# Designing a minibinder against RaiA

The target was RaiA, a ribosome-associated translation inhibitor from Alphaproteobacteria.

Target sequence: MAIPVQITFRDIPSSDAVETRIHKYAEKLDRFTDRATSLHVIVAAPHARSQGPQHKGQLYQFTLELTLPKGDIVVRQGDTDNHAHEDVYVAMRDAFKALERRTHEHFEKLGH

Starting binder, 63 residues: MVTFRIKVDGRVVYEVAIPTETAAERRAARRAEREARREYRRIRRALRRAGIRPRYFYILIEQ

Structure prediction before any mutation:
């Protein structure tokens, strides 16, 4: 049983490797919660619109939108100046870890 | 320009590209996104009827 996944590459080319890795995280999430109705993953690497004048390299930003029957959870990874996020897979891992934490909190509030 | 694709186990089985220069075009792109979601559900039903369970089955958007 797999939730519907939608992946958006914003202003960067798509990558099969990134798409495959996203699905591995989505499979883990699906086992964690069987009540999610959809997951939207948005991957961007904006021109680091100046987190500072000496910003180097492209930082990857992930937005994860998880739809649940009792509300949505949105994670926006990229609100911090973290140079480890020049690696798309590190940014992805951090975003999905945050989503998992938020999902646990969501269901704890609902008495699950 | 926004492109909507549906991929099944590495294969693109649906593809639509919509320009996004004007407000009308952006509205059409929003409709195209809804159409892609409908097509995803139609394909899912067809796969289930055929007893096929793909490993990777998703909507891909490039913009």
């Amino acid at each position: 049983m797999a939730i519907p996944v939608q992946i958006t590459f914003r202003d960067i080319p798509s990558s099969d490797a990134v798409e495959t890795r996203i699905h591995k995280y989505a499979e883990k999430l699906d086992r964690f919660t069987d009540r999610a109705t959809s997951l939207h993953v948005i991957v961007a690497a904006p021109h680091a619109r100046s987190q500072g004048p000496q910003h180097k390299g492209q930082l990857y930003q992930f937005t994860l939108e998880l739809t649940l029957p009792k509300g949505d959870i949105v994670v926006r990874q990229g609100d911090t100046d973290n140079h480890a996020h020049e690696d798309v897979y590190v940014a992805m891992r951090d975003a999905f870890k945050a989503l998992e934490r938020r999902t646990h909190e969501h269901f704890e509030k609902l008495g699950h | 320009m926004v492109t909507f694709r549906i991929k099944v186990d590495g294969r693109v089985v649906y593809e639509v590209a919509i320009p996004t220069e004007t407000a009308a075009e952006r509205r059409a792109a929003r409709r195209a996104e809804r159409e892609a979601r409908r097509e995803y559900r139609r394909i899912r039903r067809a796969l289930r009827r055929a007893g096929i369970r793909p490993r990777y089955f998703y909507i891909l958007i490039e913009q």

The site ran along the target's N-terminal strand, Val5 to Arg10, and took in the flanking loops and a helix face from Asp16 to Glu27. The binder's third strand paired with that strand through backbone hydrogen bonds, while its helix reached target Pro4 and Gln6.

All structures and outcomes here came from computer prediction, with nothing measured in an assay. Each round made swaps in the current lead, meaning the best design up to that point.

## Round 1: R55I/E62D

The R55I/E62D variant was predicted to bind far more weakly than the starting design. Binder Arg55 had formed a salt bridge with target Glu27, and binder Glu62 had hydrogen-bonded to target Ser14. Isoleucine has no charge and aspartate has less reach, so either swap could have hurt, but the variant could not be placed reliably enough to tell.

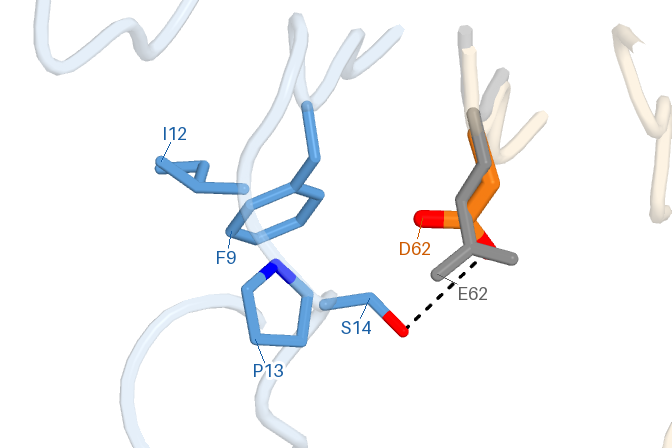
E62D near target Phe9, Ile12, Pro13 and Ser14, with the old side chain gray, the new one orange and target residues blue. Each close-up shows one of several predicted models, with close polar atoms joined by dashes; a bond that most other predictions lack is treated as absent in the text.

## Round 2: Y58S/L60V

With Y58S/L60V, predicted target engagement improved, and this became the current lead. Binder Tyr58 had lain against target Val5, Ile7, Glu19 and His23, hydrogen-bonding to Glu19. Serine kept Val5 and hydrogen-bonded to His23 instead. Binder Val60 retained leucine's contacts with target Phe9 and Glu19 but gave up Ile7 and Ser14.

Elsewhere, binder Lys7, Arg44 and Arg55 settled against target Glu19, Met1 and Glu27 respectively, while binder Glu62 lost some contact with Ser14. Smaller side chains may have let the proteins seat better, though neither swap was tested alone.

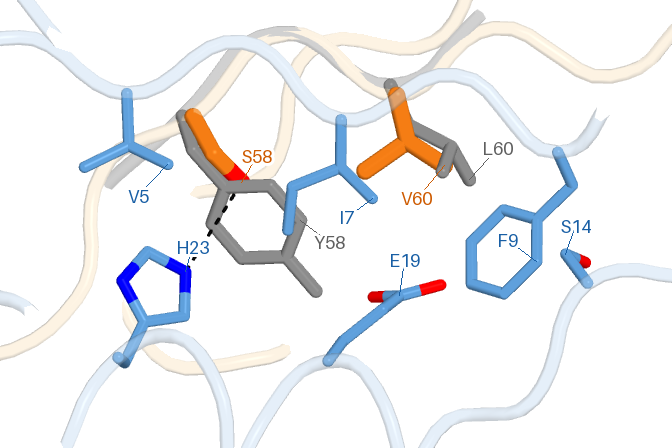
Y58S/L60V among target Val5, Ile7, Phe9, Ser14, Glu19 and His23.

## Round 3: R37D/Y40Q

In the presence of R37D/Y40Q, modelled binding appeared greatly diminished. On the binder's helix, Arg37 had hydrogen-bonded to target Gln6 and Tyr40 had rested on target Pro4. No dependable complex emerged. Aromatic rings stack well on proline, and aspartate cannot replace arginine as a long hydrogen-bond donor, so both losses were plausible causes.

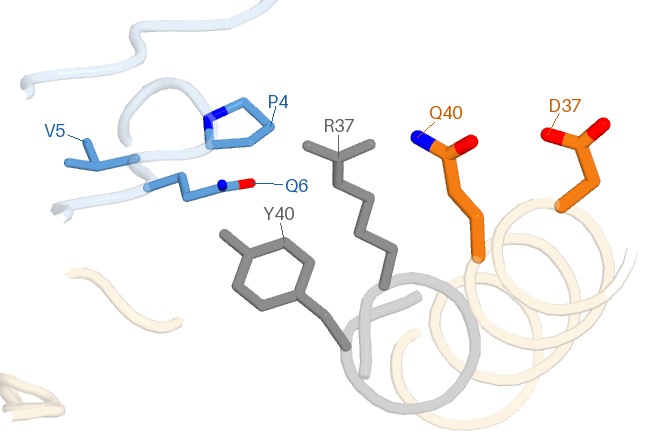
R37D/Y40Q laid onto the earlier design's pose, beside target Pro4, Val5 and Gln6.

## Round 4: K7N/Y56S

The takeaway for K7N/Y56S was that predicted binding deteriorated sharply. Binder Lys7 had formed salt bridges with target Asp16 and Glu19, while binder Tyr56 had covered target Thr20 and His23. The variant's position was uncertain, but removing both a complementary charge and a broad ring presumably weakened its grip on the target helix.

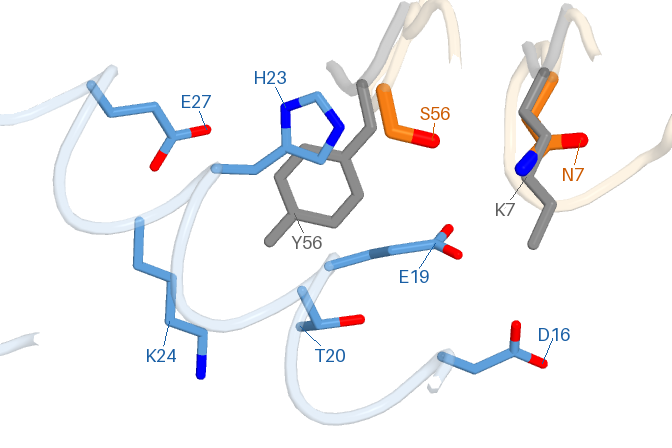
K7N/Y56S overlaid on the earlier pose, facing target Asp16, Glu19, Thr20, His23 and Glu27.

## Round 5: R55N/Q63F

After R55N/Q63F, the binder was expected to hold the target much more loosely than the current lead did. Binder Asn55 only grazed target Glu27, with the salt bridge gone. Binder Phe63 still lay against target Thr8 and Arg10 and kept the backbone hydrogen bond to Phe9, but lost the one to Asp11. Binder Arg44 also left target Met1. Both ends of the binder strand seemed to have loosened.

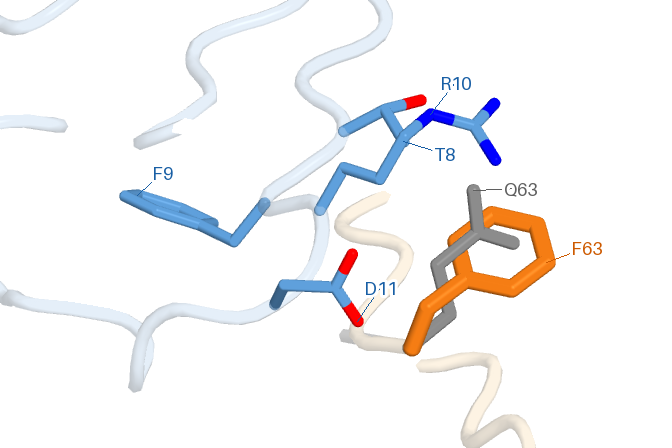
Q63F beside target Thr8, Phe9, Arg10 and Asp11.

## Round 6: R5E/S58F

Variant R5E/S58F gave a large loss in predicted affinity and no trustworthy placement. Binder Arg5 had only brushed target Ser14, but glutamate there may have been repelled by the target's Asp16 and Glu19. Phenylalanine removed binder Ser58's hydrogen bond to target His23 and restored bulk. Size alone was an unlikely explanation, since the starting design had accommodated tyrosine there.

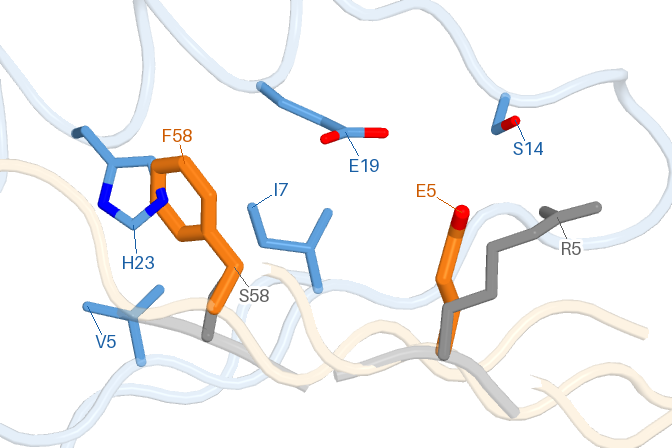
R5E/S58F superimposed on the earlier pose, with target Val5, Ile7, Ser14, Glu19 and His23.

## Round 7: R44V/Y56M

The R44V/Y56M variant was predicted to bind more weakly than the current lead. Binder Arg44 had reached target Met1 and Pro4, whereas valine made no lasting contact. Binder Met56 preserved tyrosine's contacts with target Thr20 and His23, although neighboring Arg55 lay less closely against target Glu27. Lost reach at 44 or poorer packing around 56 could have been responsible.

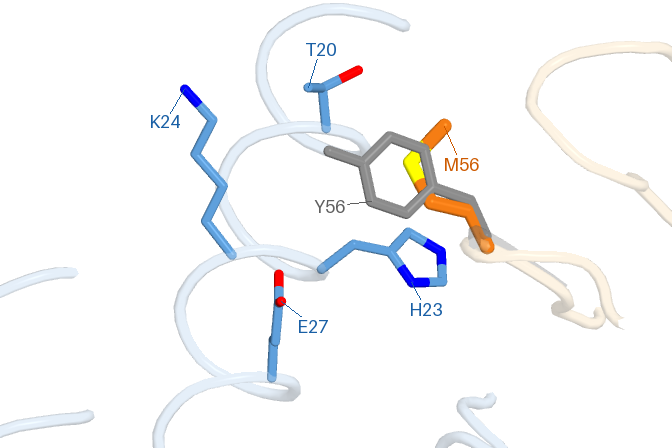
Y56M against target Thr20, His23, Lys24 and Glu27.

## Round 8: Y40I/Y56G

With Y40I/Y56G, computed target engagement fell steeply, and the binding arrangement was left unresolved. The swaps removed the binder's rings over target Pro4 and over Thr20 and His23. Isoleucine is hydrophobic but lacks a flat face, and glycine offers no side chain while making a loop more flexible. Either could have undermined the fit.

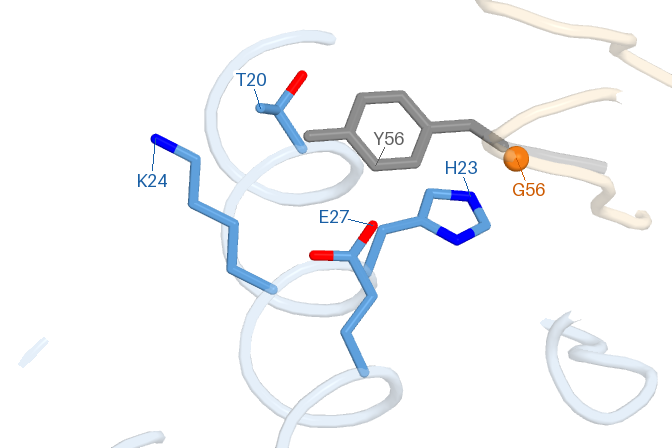
Y56G mapped onto the earlier pose, near target Thr20, His23, Lys24 and Glu27.

## Round 9: R55K/V60H

In the presence of R55K/V60H, predicted binding appeared much weaker, with no credible docking. Lysine kept the charge that binder Arg55 had offered target Glu27, though not its forked hydrogen-bonding tip. Histidine put a polar ring where binder Val60 had met target Phe9 and Glu19. That looked like the harsher change, but the pair could not be separated.

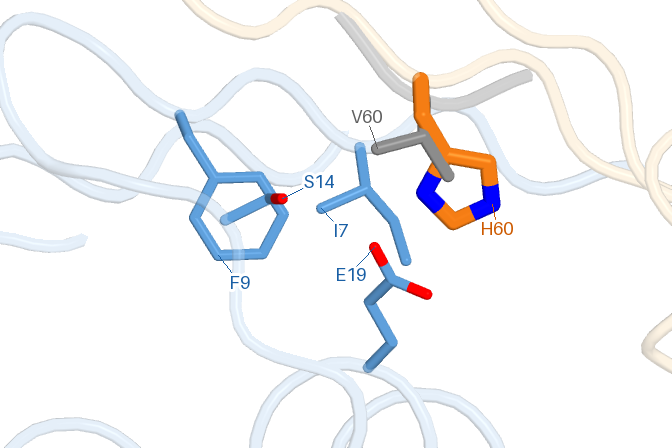
V60H near target Ile7, Phe9, Ser14 and Glu19.

## Round 10: F57M/I61V

For F57M/I61V, the takeaway was that predicted binding improved, making it the current lead. Binder Met57, like the phenylalanine before it, only skimmed target Val5 and His23. Binder Val61 kept isoleucine's contacts with target Gln6 and Thr8 and its backbone bonds to Ile7 and Phe9.

The swapped residues' own contacts therefore did not explain the gain. A small repositioning might have: binder Arg44 gained a hydrogen bond to the backbone of target Ala2, and binder Tyr56 traded target Thr20 for Glu27, against which Arg55 now lay less closely.

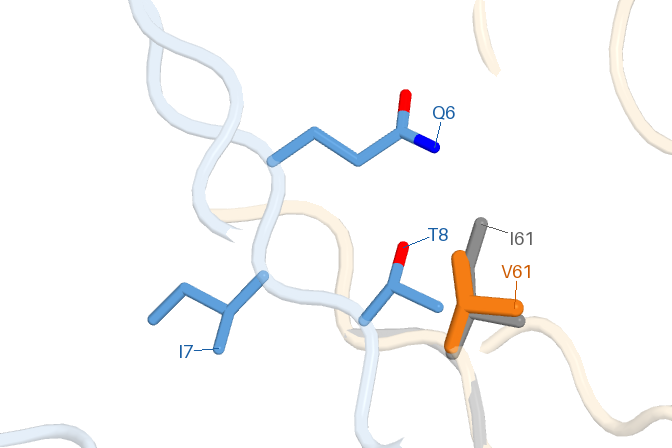
I61V alongside target Gln6, Ile7 and Thr8.

## Round 11: E21R/E62Q

After E21R/E62Q, the binder was expected to hold on about as tightly as the current lead, which was retained. Binder position 21 made no steady target contact with either charge. Binder Gln62 kept glutamate's contacts with target Pro13 and the Ser14 backbone, adding hydrogen bonds to Ser14 and the Ile12 backbone. The extra bonds brought no evident benefit, and a negative charge seemed unnecessary there.

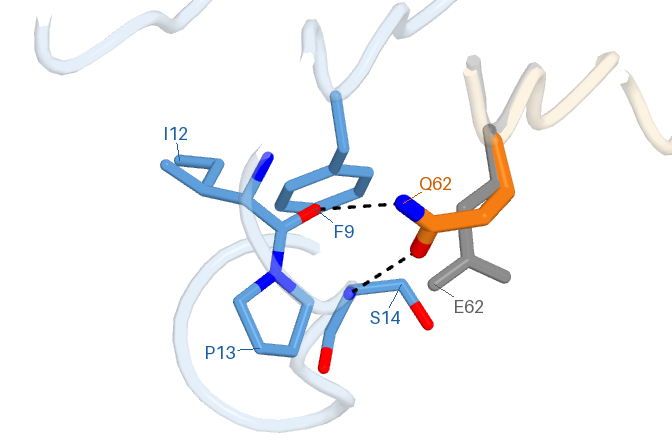
E62Q beside target Phe9, Ile12, Pro13 and Ser14.

## Round 12: I59V/Q63E

Variant I59V/Q63E came out at parity in predicted affinity, leaving the current lead in place. Binder Val59 preserved the backbone pairing with target Val5 and Ile7 and the contact with Gln6. Binder Glu63 turned glutamine's packing against target Arg10 into a salt bridge and kept its backbone bonds. Exposed salt bridges often add little, since water competes for both charges.

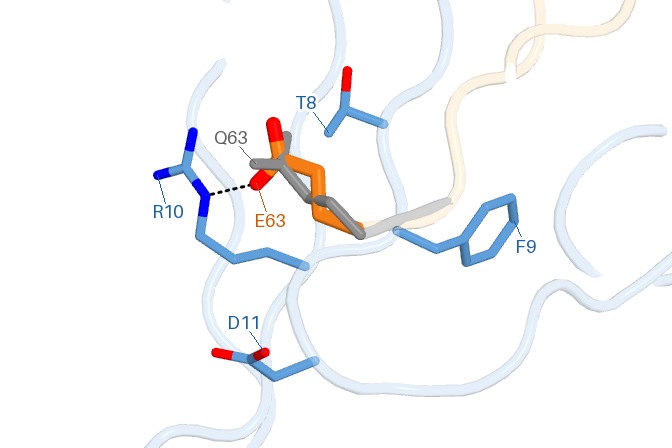
Q63E next to target Thr8, Phe9, Arg10 and Asp11.

## Round 13: R37F/I59F

The R37F/I59F variant was predicted to bind far more weakly than the current lead. Binder Phe59 kept isoleucine's contacts, but Phe37 lost arginine's hydrogen bond to target Gln6. Binder Glu33 and Val61 also let go of Gln6, and binder Tyr56 left target Glu27. New contacts from binder Arg5 and Glu62 to target Ser14 did not compensate. The rings probably disrupted the polar network around Gln6.

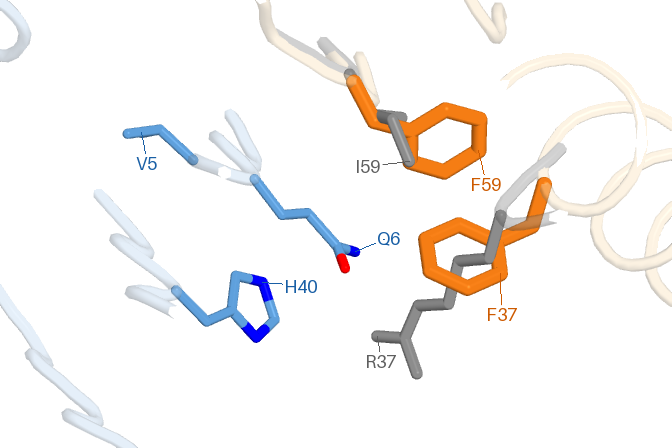
R37F/I59F around target Val5, Gln6 and His40.

## Round 14: Y56N/V61R

With Y56N/V61R, modelled target engagement was reduced. Binder Asn56 still touched target His23 but no longer reached Glu27. Binder Arg61 maintained the strand pairing and the contact with target Thr8, yet lost Gln6. Binder Lys7 also lay less closely against target Glu19, and binder Gln63 came off Thr8. Intact backbone bonds were apparently not enough.

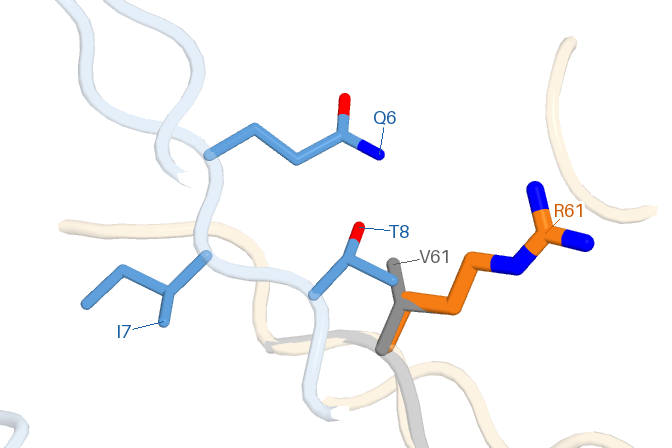
V61R opposite target Gln6, Ile7 and Thr8.

## Round 15: V60I/V61R

In the presence of V60I/V61R, predicted binding appeared diminished. Binder Ile60 added target Ile7 to valine's contacts, and binder Glu62 engaged target Ser14 more fully. However, binder Arg61 again lost target Gln6, and binder Gln63 again left Thr8. The repeat made arginine the likelier culprit, perhaps because it favors a strand less than valine does and put a positive charge near target Arg10.

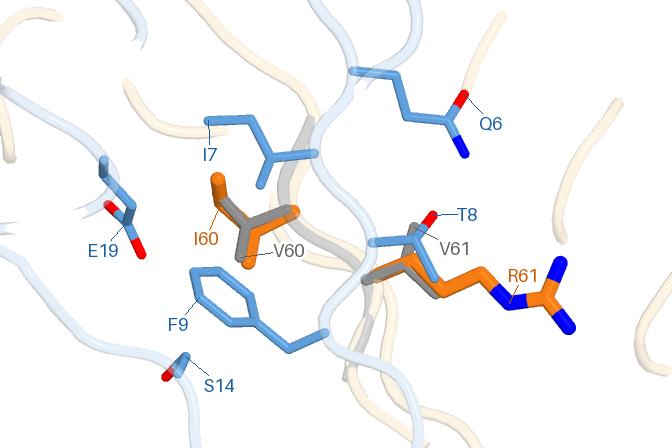
V60I/V61R with target Gln6, Ile7, Thr8, Phe9, Ser14 and Glu19.

## Round 16: R44L/R53M

The takeaway for R44L/R53M was that predicted binding held steady, so the current lead stayed. Binder Leu44 kept target Met1 but gave up Pro4 and the hydrogen bond to Ala2. Binder position 53 had no persistent target contact before or after. This suggested that the Ala2 bond was dispensable, and that leucine, unlike valine in round 7, was long enough to reach Met1.

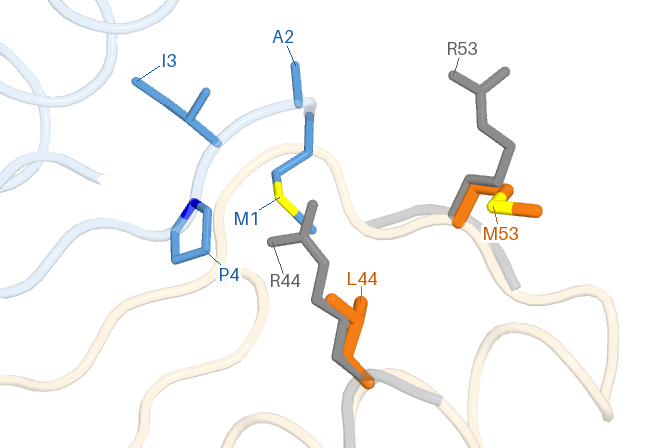
R44L/R53M with target Met1, Ala2, Ile3 and Pro4.

## Round 17: S58A/Q63E

After S58A/Q63E, the binder was expected to grip about as tightly as the current lead, and did not replace it. Binder Ala58 kept target Val5 but lost serine's hydrogen bond to His23. Binder Glu63 again formed a salt bridge with target Arg10, while binder Glu62 shifted from target Pro13 toward Ser14. Since Q63E had also been part of an even result in round 12, small size at 58 probably mattered more than the hydroxyl.

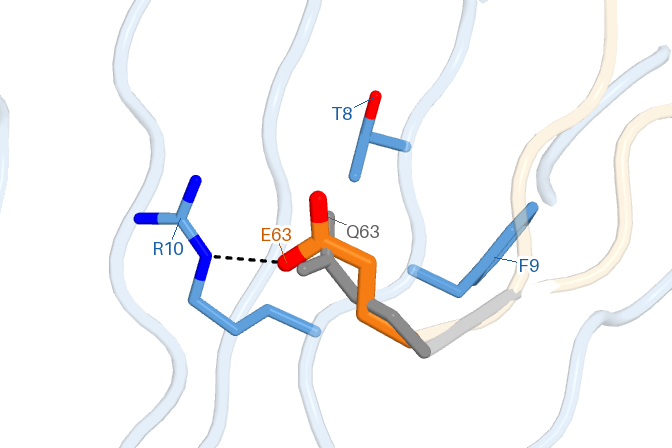
Q63E facing target Thr8, Phe9 and Arg10.

## The final design and what RaiA wants

The best design came from round 10 and carried F57M/Y58S/L60V/I61V. It had a confidently modelled interface and was predicted to bind far better than the start.

Final sequence: MVTFRIKVDGRVVYEVAIPTETAAERRAARRAEREARREYRRIRRALRRAGIRPRYMSIVVEQ

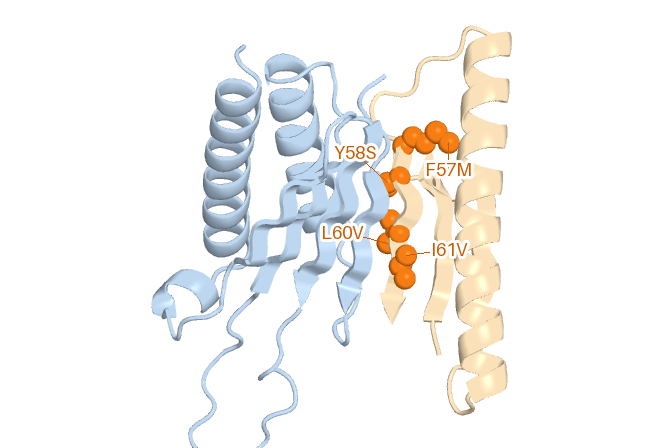
The whole final complex, with the target pale blue, the binder pale orange and side chains that differ from the start as orange spheres.

The predictions favored a binder strand whose residues 59, 61 and 63 paired with the target backbone from Val5 to Asp11. Compact side chains suited it: serine or alanine at 58, isoleucine or valine at 59, and valine at 60 and 61. Glutamine and glutamate both served at 62 and 63.

Around that strand, they favored binder Lys7 and Arg55 opposite the target's acidic Asp16, Glu19 and Glu27, and binder Tyr56 over target His23. On the binder's helix, they favored Glu33 and Arg37 hydrogen-bonding to target Gln6, Tyr40 on target Pro4, and arginine or leucine at 44 reaching target Met1.

The changes to avoid were replacing Lys7, Arg37, Tyr40, Arg55 or Tyr56, putting phenylalanine at 58, 59 or 63, and placing histidine at 60 or arginine at 61. Every swap came paired with another, so these individual preferences remained inferences. Overall, the predictions favored a compact paired strand with its flanking charges and tyrosines intact, and extra contacts alone did not reliably help.